Designing a minibinder against a P-type Cu(+) transporter from Rhabditida

The target was a P-type Cu(+) transporter from Rhabditida, possibly a single domain of it: MVKSEAALSVWALQKMGIRVVLLTGDNARTAEATAKQVGITEVFAEVLPNQKQLKIEQLQDLSFRVL

The starting minibinder was: SVEERIEIIVRLASALARYFGGPDATPRLVFEEADDRDDDGRDDRNAPGYRFRFTAEWKNANGKPRQMNIHFVVDDKGKPVADENRLIIELDAQ

Computed backbone of the complex, before any changes:
Amino acid sequence: MVKSEAALSVWALQKMGIRVVLLTGDNARTAEATAKQVGITEVFAEVLPNQKQLKIEQLQDLSFRVL
Amino acid sequence: SVEERIEIIVRLASALARYFGGPDATPRLVFEEADDRDDDGRDDRNAPGYRFRFTAEWKNANGKPRQMNIHFVVDDKGKPVADENRLIIELDAQ
């Protein structure tokens, strides 16, 4: 299948050294299907709405090693 | 460069909104520069850069509104703590 513009954009970001993460409330199978379509390998599925902000902060803190 | 990253992120946001909303979707895109005021847990008060959020809103084929947020950090000078950068695509549940 020819890569979509979304897949090309994800690839370009990864080539620049950026880890692309999918965070979604969808079930795991839906989330994995979406990720596969665009080439995302880091997926967090079934995240409750009240957990999303904390998860985002945790993922962004792992990008900044302060300790 | 920062400009190249932002351009690619804008293209990604548009493409994903059309991917989820269908070929004729016309997503509304809002770019917000989130000032990094939440310096929590860092050794010094130095901001690691700017946190940004793109918001894309559209209606899927069922007419249900959907929202996606893309969260990313842009370093202002290549600080030593940035050994991996993440771009987080937050997609609402159906």

Every structure and binding effect described here was predicted by evaluating modelled interfaces, and none was measured.

1. The binder edit L91→P ranked worse than the starting design, our first incumbent. From a loop just past the binder's fourth strand, L91 had made backbone hydrogen bonds to target L23, T24 and K52. Proline, which has no backbone NH, gave these up and rested against target L22 and T24. The pose shifted, and in this setting the new packing apparently did not cover the losses.

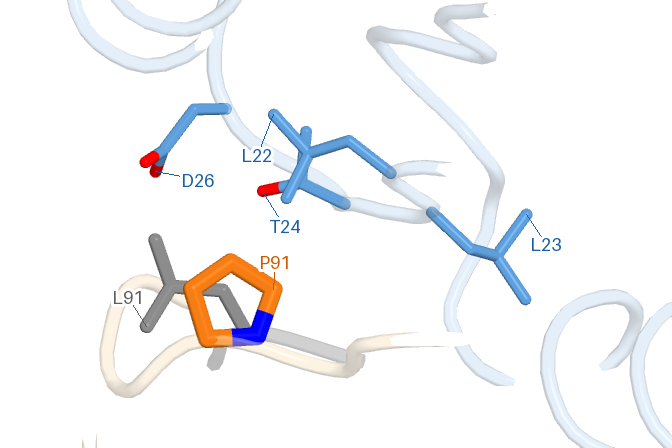
L91→P near target L22, L23, T24 and D26, with the old side chain gray, the new one orange and target residues blue. Each close-up shows one of several predicted models, with close polar atoms joined by dashes; the text follows the consensus of the predictions, so the two can differ.

2. I89→S was computed to be strongly unfavorable. In the binder's fourth strand, I89 had paired its backbone with target V21 and L23 while its side chain lay against target V20 and L22. The variant could not be placed reliably, probably because a small polar serine left that hydrophobic patch uncovered.

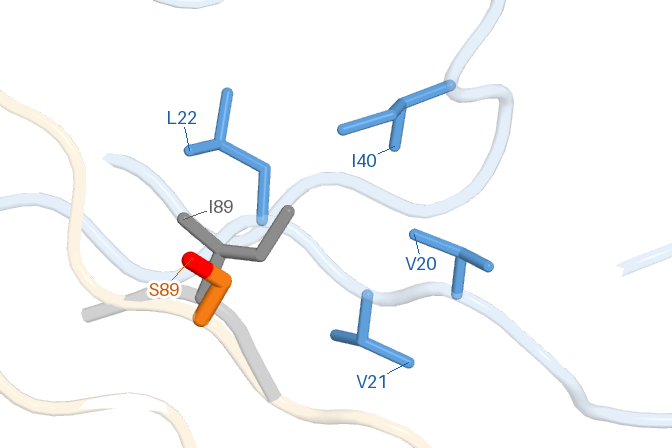
I89→S with target V20, V21, L22 and I40.

3. E84→D was predicted to be harmless. The binder's loop glutamate had formed a salt bridge with target R19, whereas the shorter aspartate only grazed R19 and target L62. That bridge seemed dispensable, but nothing was gained and the incumbent stayed.

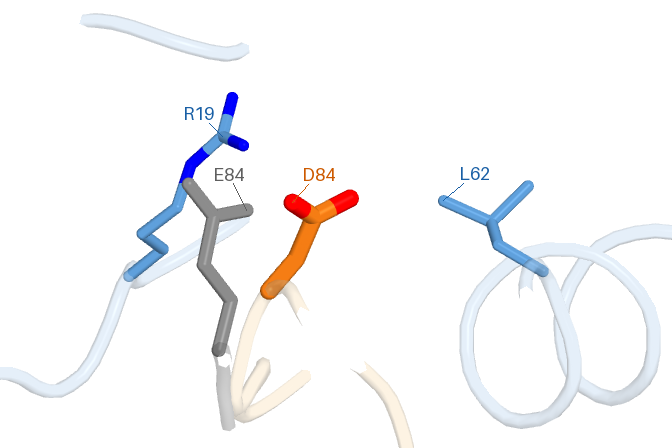
E84→D beside target R19 and L62.

4. R11→L + P48→A + E90→K ranked far worse. Binder R11 had formed a salt bridge with target E5, binder E90 had lain against target K52, and binder P48 had no lasting contact. No dependable pose emerged. Removing one charge pair and setting lysine beside lysine could both have hurt, but the edits were not separated.

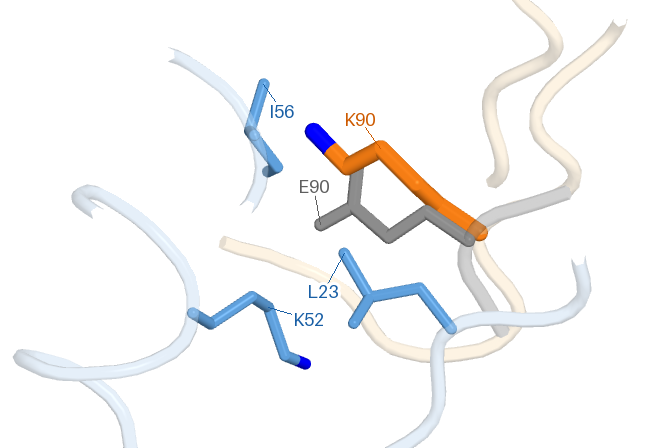
E90→K with target L23, K52 and I56.

5. A15→P was predicted to be harmful. In the binder's first helix, A15 had touched target E5 and A6, and proline kept only E5. The binder's salt bridge to target R19 also disappeared. Proline interrupts a helix's hydrogen bonding, so local strain was a plausible cause.

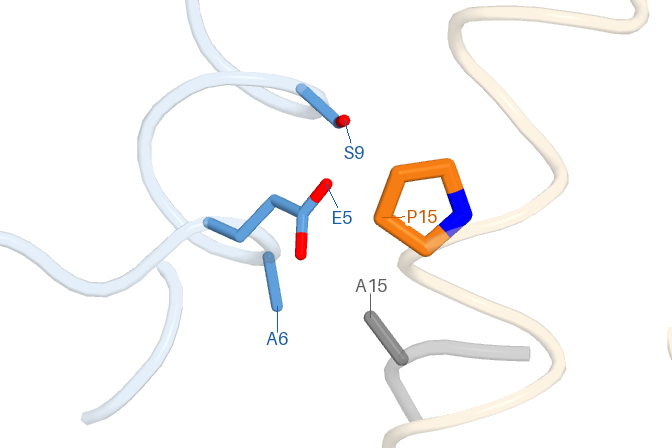
A15→P facing target E5, A6 and S9.

6. With L87→S, the design ranked worse. Serine preserved this binder strand position's backbone bonds to target R19 and V21, and it touched target V20. However, binder R86 lost its packing on target V21, and binder L91 its bond to target T24. A larger nonpolar side chain may have been needed to seat the strand well.

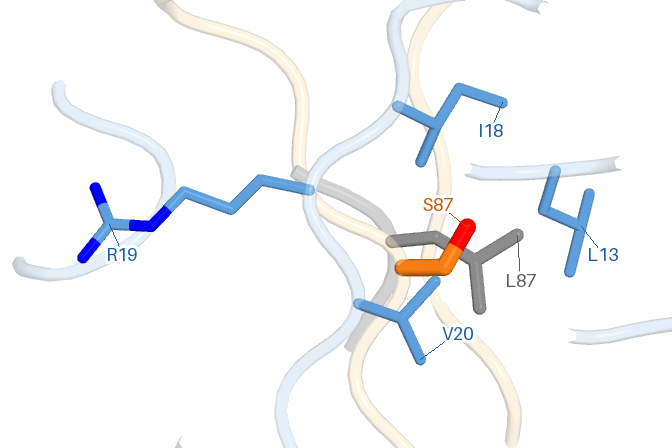
L87→S among target L13, I18, R19 and V20.

7. A15→L + L91→P was computed to be unfavorable. Despite its size, leucine at binder position 15 only brushed target E5 and S9, where alanine had sat against E5 and A6. Proline again traded backbone bonds for packing on target L22 and T24, and the pose moved. Since the proline alone had already ranked worse, the leucine's own effect was unclear.

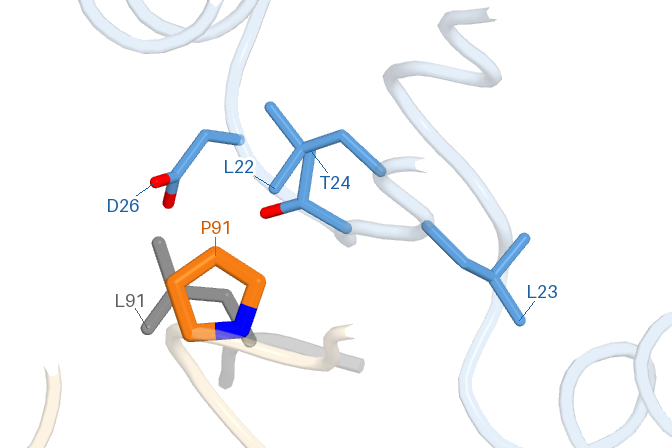
L91→P with target L22, L23, T24 and D26.

8. A82→V + R86→A + L87→R ranked far worse, and the complex could not be modelled with confidence. Binder A82 had made no regular contact, but binder R86 had reached across target R19, V21 and L59 and hydrogen-bonded to the L59 backbone. Alanine removed that reach, while arginine at binder position 87 put a charge into the pairing strand near hydrophobic target residues. Either could have been responsible.

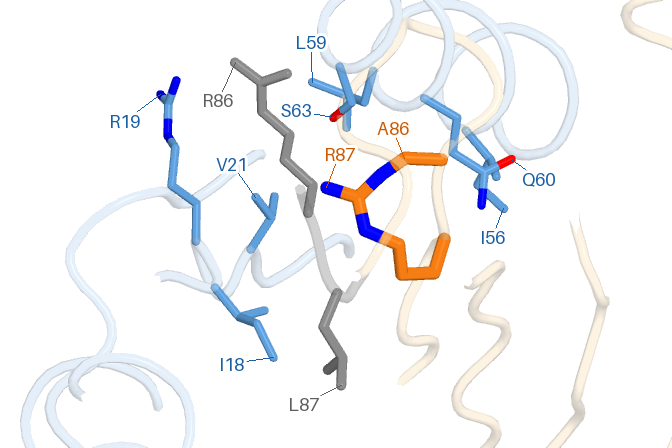
R86→A + L87→R, laid onto the earlier design's pose, with target I18, R19, V21, I56, L59, Q60 and S63.

9. L16→Y + R51→N + V73→L was predicted to be very harmful. The binder's helical L16 had rested on target A6. On its strands, V73 had packed against target Q60, which R51 just reached. The variant had no convincing pose. Tyrosine may have been too bulky between the helices, though the other edits could have contributed.

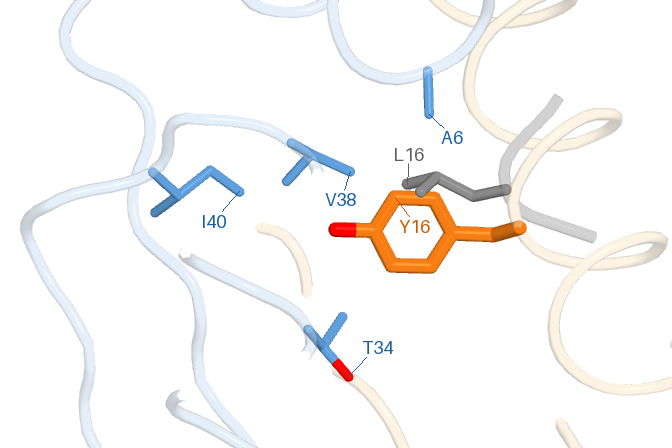
L16→Y near target A6, T34, V38 and I40.

10. H71→L + E90→W + L91→S was computed to be highly unfavorable. Binder H71 had lain against target I56, binder E90 against target K52, and binder L91 had bonded to target L23, T24 and K52. With no reliable pose, blame could not be assigned, although swapping an acid for a large aromatic ring beside a lysine was one suspect.

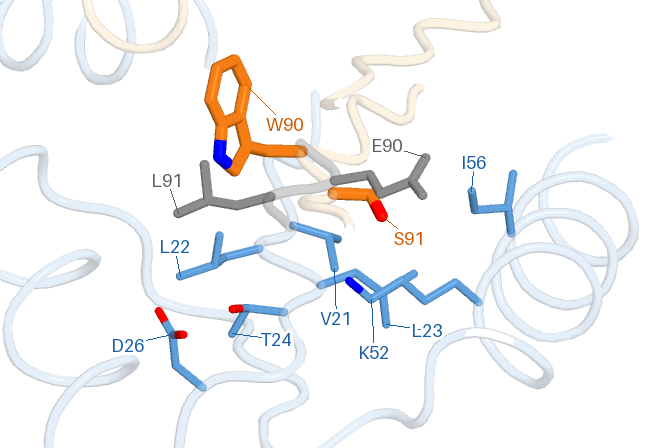
L91→S + E90→W with target V21, L22, L23, T24, D26, K52 and I56.

11. L91→Q left the ranking about the same. The binder's glutamine kept the backbone bonds to target L23 and K52, lost the one to T24, and laid its side chain on target L22 and T24. This position evidently tolerated a polar tip, perhaps because the stem could still pack. The edit was not kept.

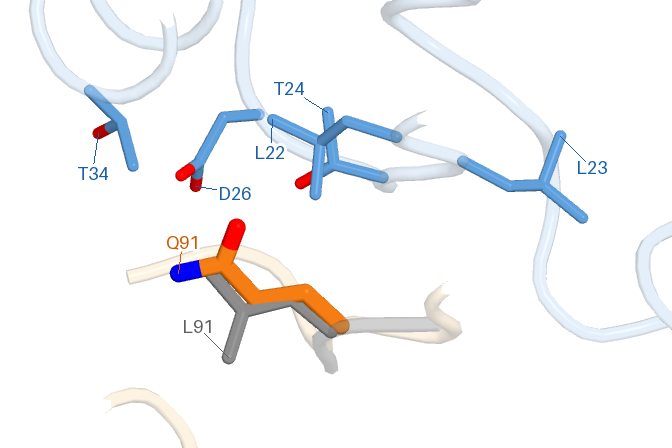
L91→Q beside target L22, L23, T24, D26 and T34.

12. Y19→F + A82→S ranked better and became the incumbent. On the binder's first helix, tyrosine had hardly reached target Q37, whereas phenylalanine packed against it. Binder S82 just grazed target L62, where alanine had made no consistent contact, and binder R86 lost its bond to the target L59 backbone. Dropping the hydroxyl may have let the ring settle closer, but neither edit was tested alone.

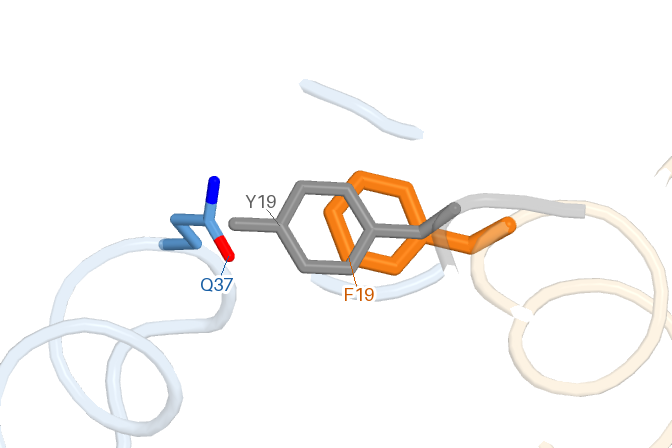
Y19→F next to target Q37.

13. L16→V + R18→Q + R51→E was predicted to be strongly harmful. In the incumbent, binder R18 formed a salt bridge with target E5, while binder R51 bonded to target Q60 and bridged to target D61. Neither replacement held a contact. Binder V16 touched target V10 instead of A6, and the pose shifted. Losing both charge pairs probably mattered, and the shorter helix side chain may have too.

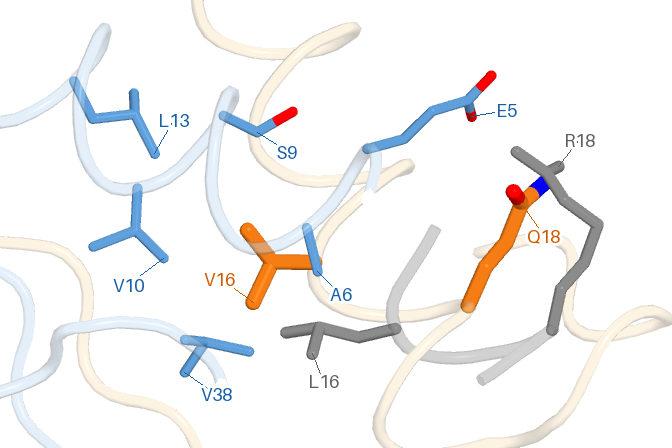
L16→V + R18→Q with target E5, A6, S9, V10, L13 and V38.

14. R5→Q + F19→D + I88→Q ranked far worse, with no trustworthy pose. Binder R5 had packed on target M16 and I18, binder F19 on target Q37, and binder I88 among target L23, I56, L59 and Q60. Polar replacements for the last two plausibly stripped away hydrophobic packing from both helix and strand, although their shares were unknown.

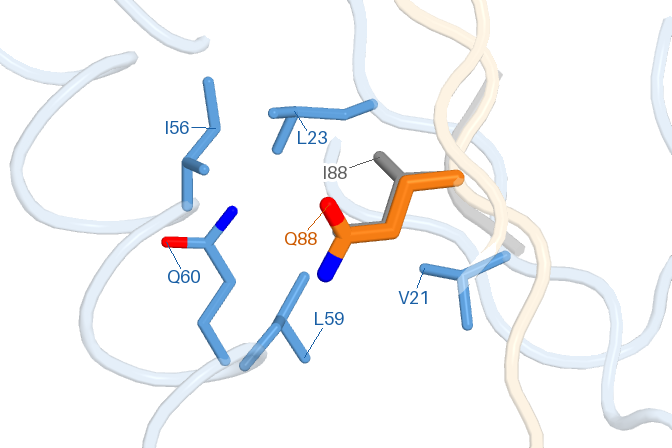
I88→Q among target V21, L23, I56, L59 and Q60.

15. A15→V + D38→E + L87→M was predicted to be helpful, and all three edits were carried forward. Binder V15 contacted target E5 and S9 rather than E5 and A6, while binder position 38 stayed out of contact. Binder M87 kept the backbone pairing with target R19 and V21 and added packing on target L13, which binder I8 and I9 no longer touched. Methionine's flexible reach offered a reasonable explanation, though it was not isolated.

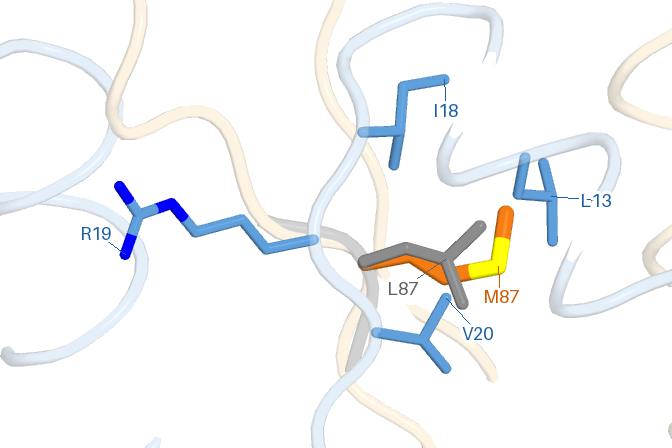
L87→M with target L13, I18, R19 and V20.

16. I89→T ranked far worse. The binder's threonine retained both backbone pairings and the contact with target L22, but lost target V20. The pose shifted, and binder F20 came away from target T34. Together with the serine result, this suggested that strand pairing was insufficient without isoleucine's nonpolar bulk.

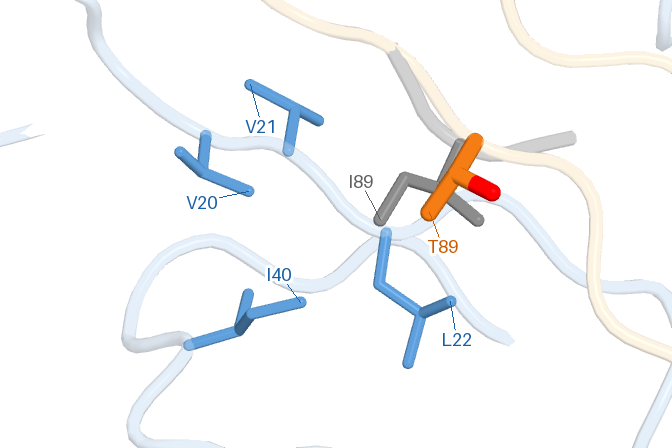
I89→T facing target V20, V21, L22 and I40.

17. L12→I + L16→R + R37→S was computed to be markedly unfavorable. Binder L12 had covered target S9, A12 and L13, and isoleucine lost A12. Binder L16 had covered target A6, S9 and V10, and arginine kept only S9. Binder position 37 had no stable contact either way. Poorer packing between the helices, with a charge in a largely nonpolar spot, was the likely cause.

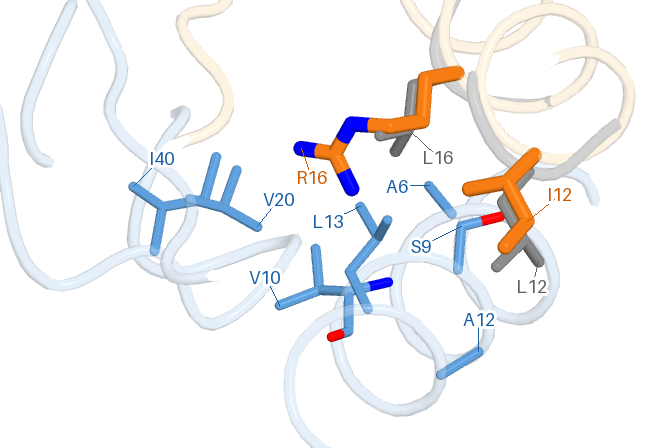
L16→R + L12→I with target A6, S9, V10, A12, L13, V20 and I40.

18. L91→A was predicted to be harmful. The binder's alanine kept backbone bonds to target L23 and T24, but lost the bond to target K52 and the packing that leucine now made on target L22. Backbone bonds alone were apparently not enough, and a methyl group seemed too small to reach L22.

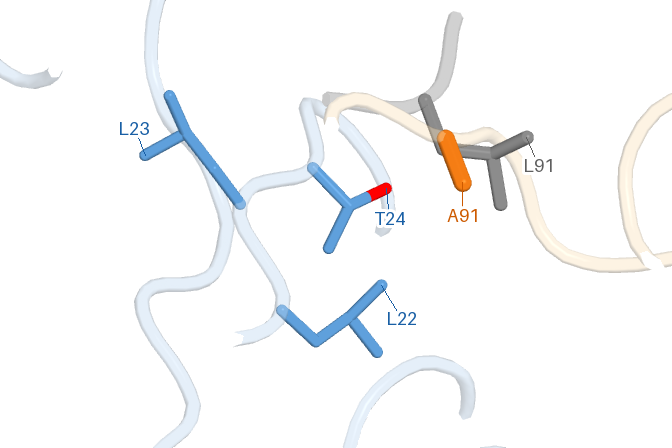
L91→A near target L22, L23 and T24.

19. L91→P ranked better this time and became the incumbent. As before, the binder's proline replaced backbone bonds with packing on target L22 and T24. Now, however, the pose held, binder E90 and R51 gained salt bridges to target K52 and D61 respectively, and binder D35 met target F64. The local contacts did not explain the reversal, which presumably depended on the edits accumulated in between.

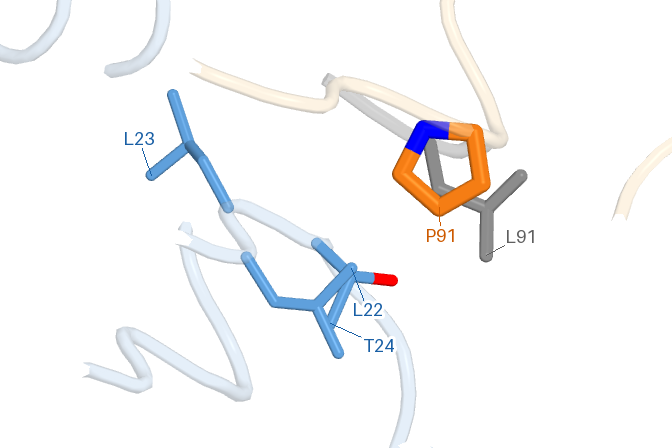
L91→P beside target L22, L23 and T24.

That variant was the best overall. It carried A15→V + Y19→F + D38→E + A82→S + L87→M + L91→P, had a confidently modelled interface, and ranked far better than the start.

Its sequence was: SVEERIEIIVRLASVLARFFGGPDATPRLVFEEADDREDDGRDDRNAPGYRFRFTAEWKNANGKPRQMNIHFVVDDKGKPVSDENRMIIEPDAQ

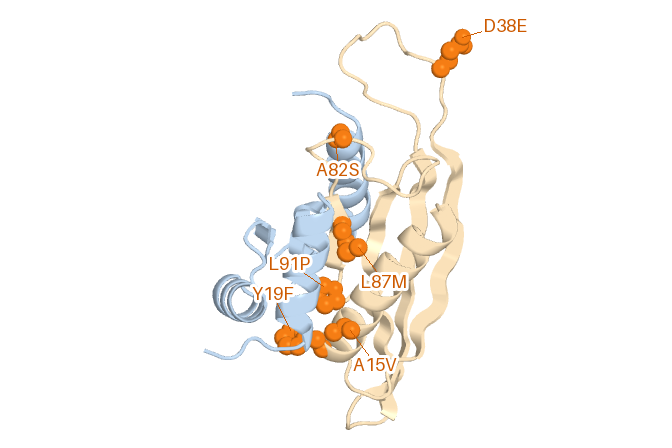
The final complex, with the target pale blue, the binder pale orange and side chains that differ from the start as orange spheres.

What did this target want? The predictions favored a binder strand paired with the backbone of target R19, V21 and L23, backed by hydrophobic side chains. Binder I89 covered target V20 and L22, I88 sat among target L23, I56 and L59, and M87 reached target L13. Next to the strand, the favored helix offered leucines at binder positions 12 and 16 to the target surface from A6 to L13, valine at 15, and phenylalanines at 19 and 20 toward target T34 and its surroundings.

Around that core, the best model placed binder R51 by target D61, E90 and D92 by target K52, and R86 by target E42, though none of these residues was tested alone. Binder position 91 seemed to need a side chain able to reach target L22, with proline favored only in the later design. The predictions argued against small polar residues at binder positions 87 and 89 and proline at helix position 15. Less directly, since the edits came in groups, they disfavored charge in the hydrophobic core and replacing the binder's charged residues that faced opposite charges on target E5, K52 and D61.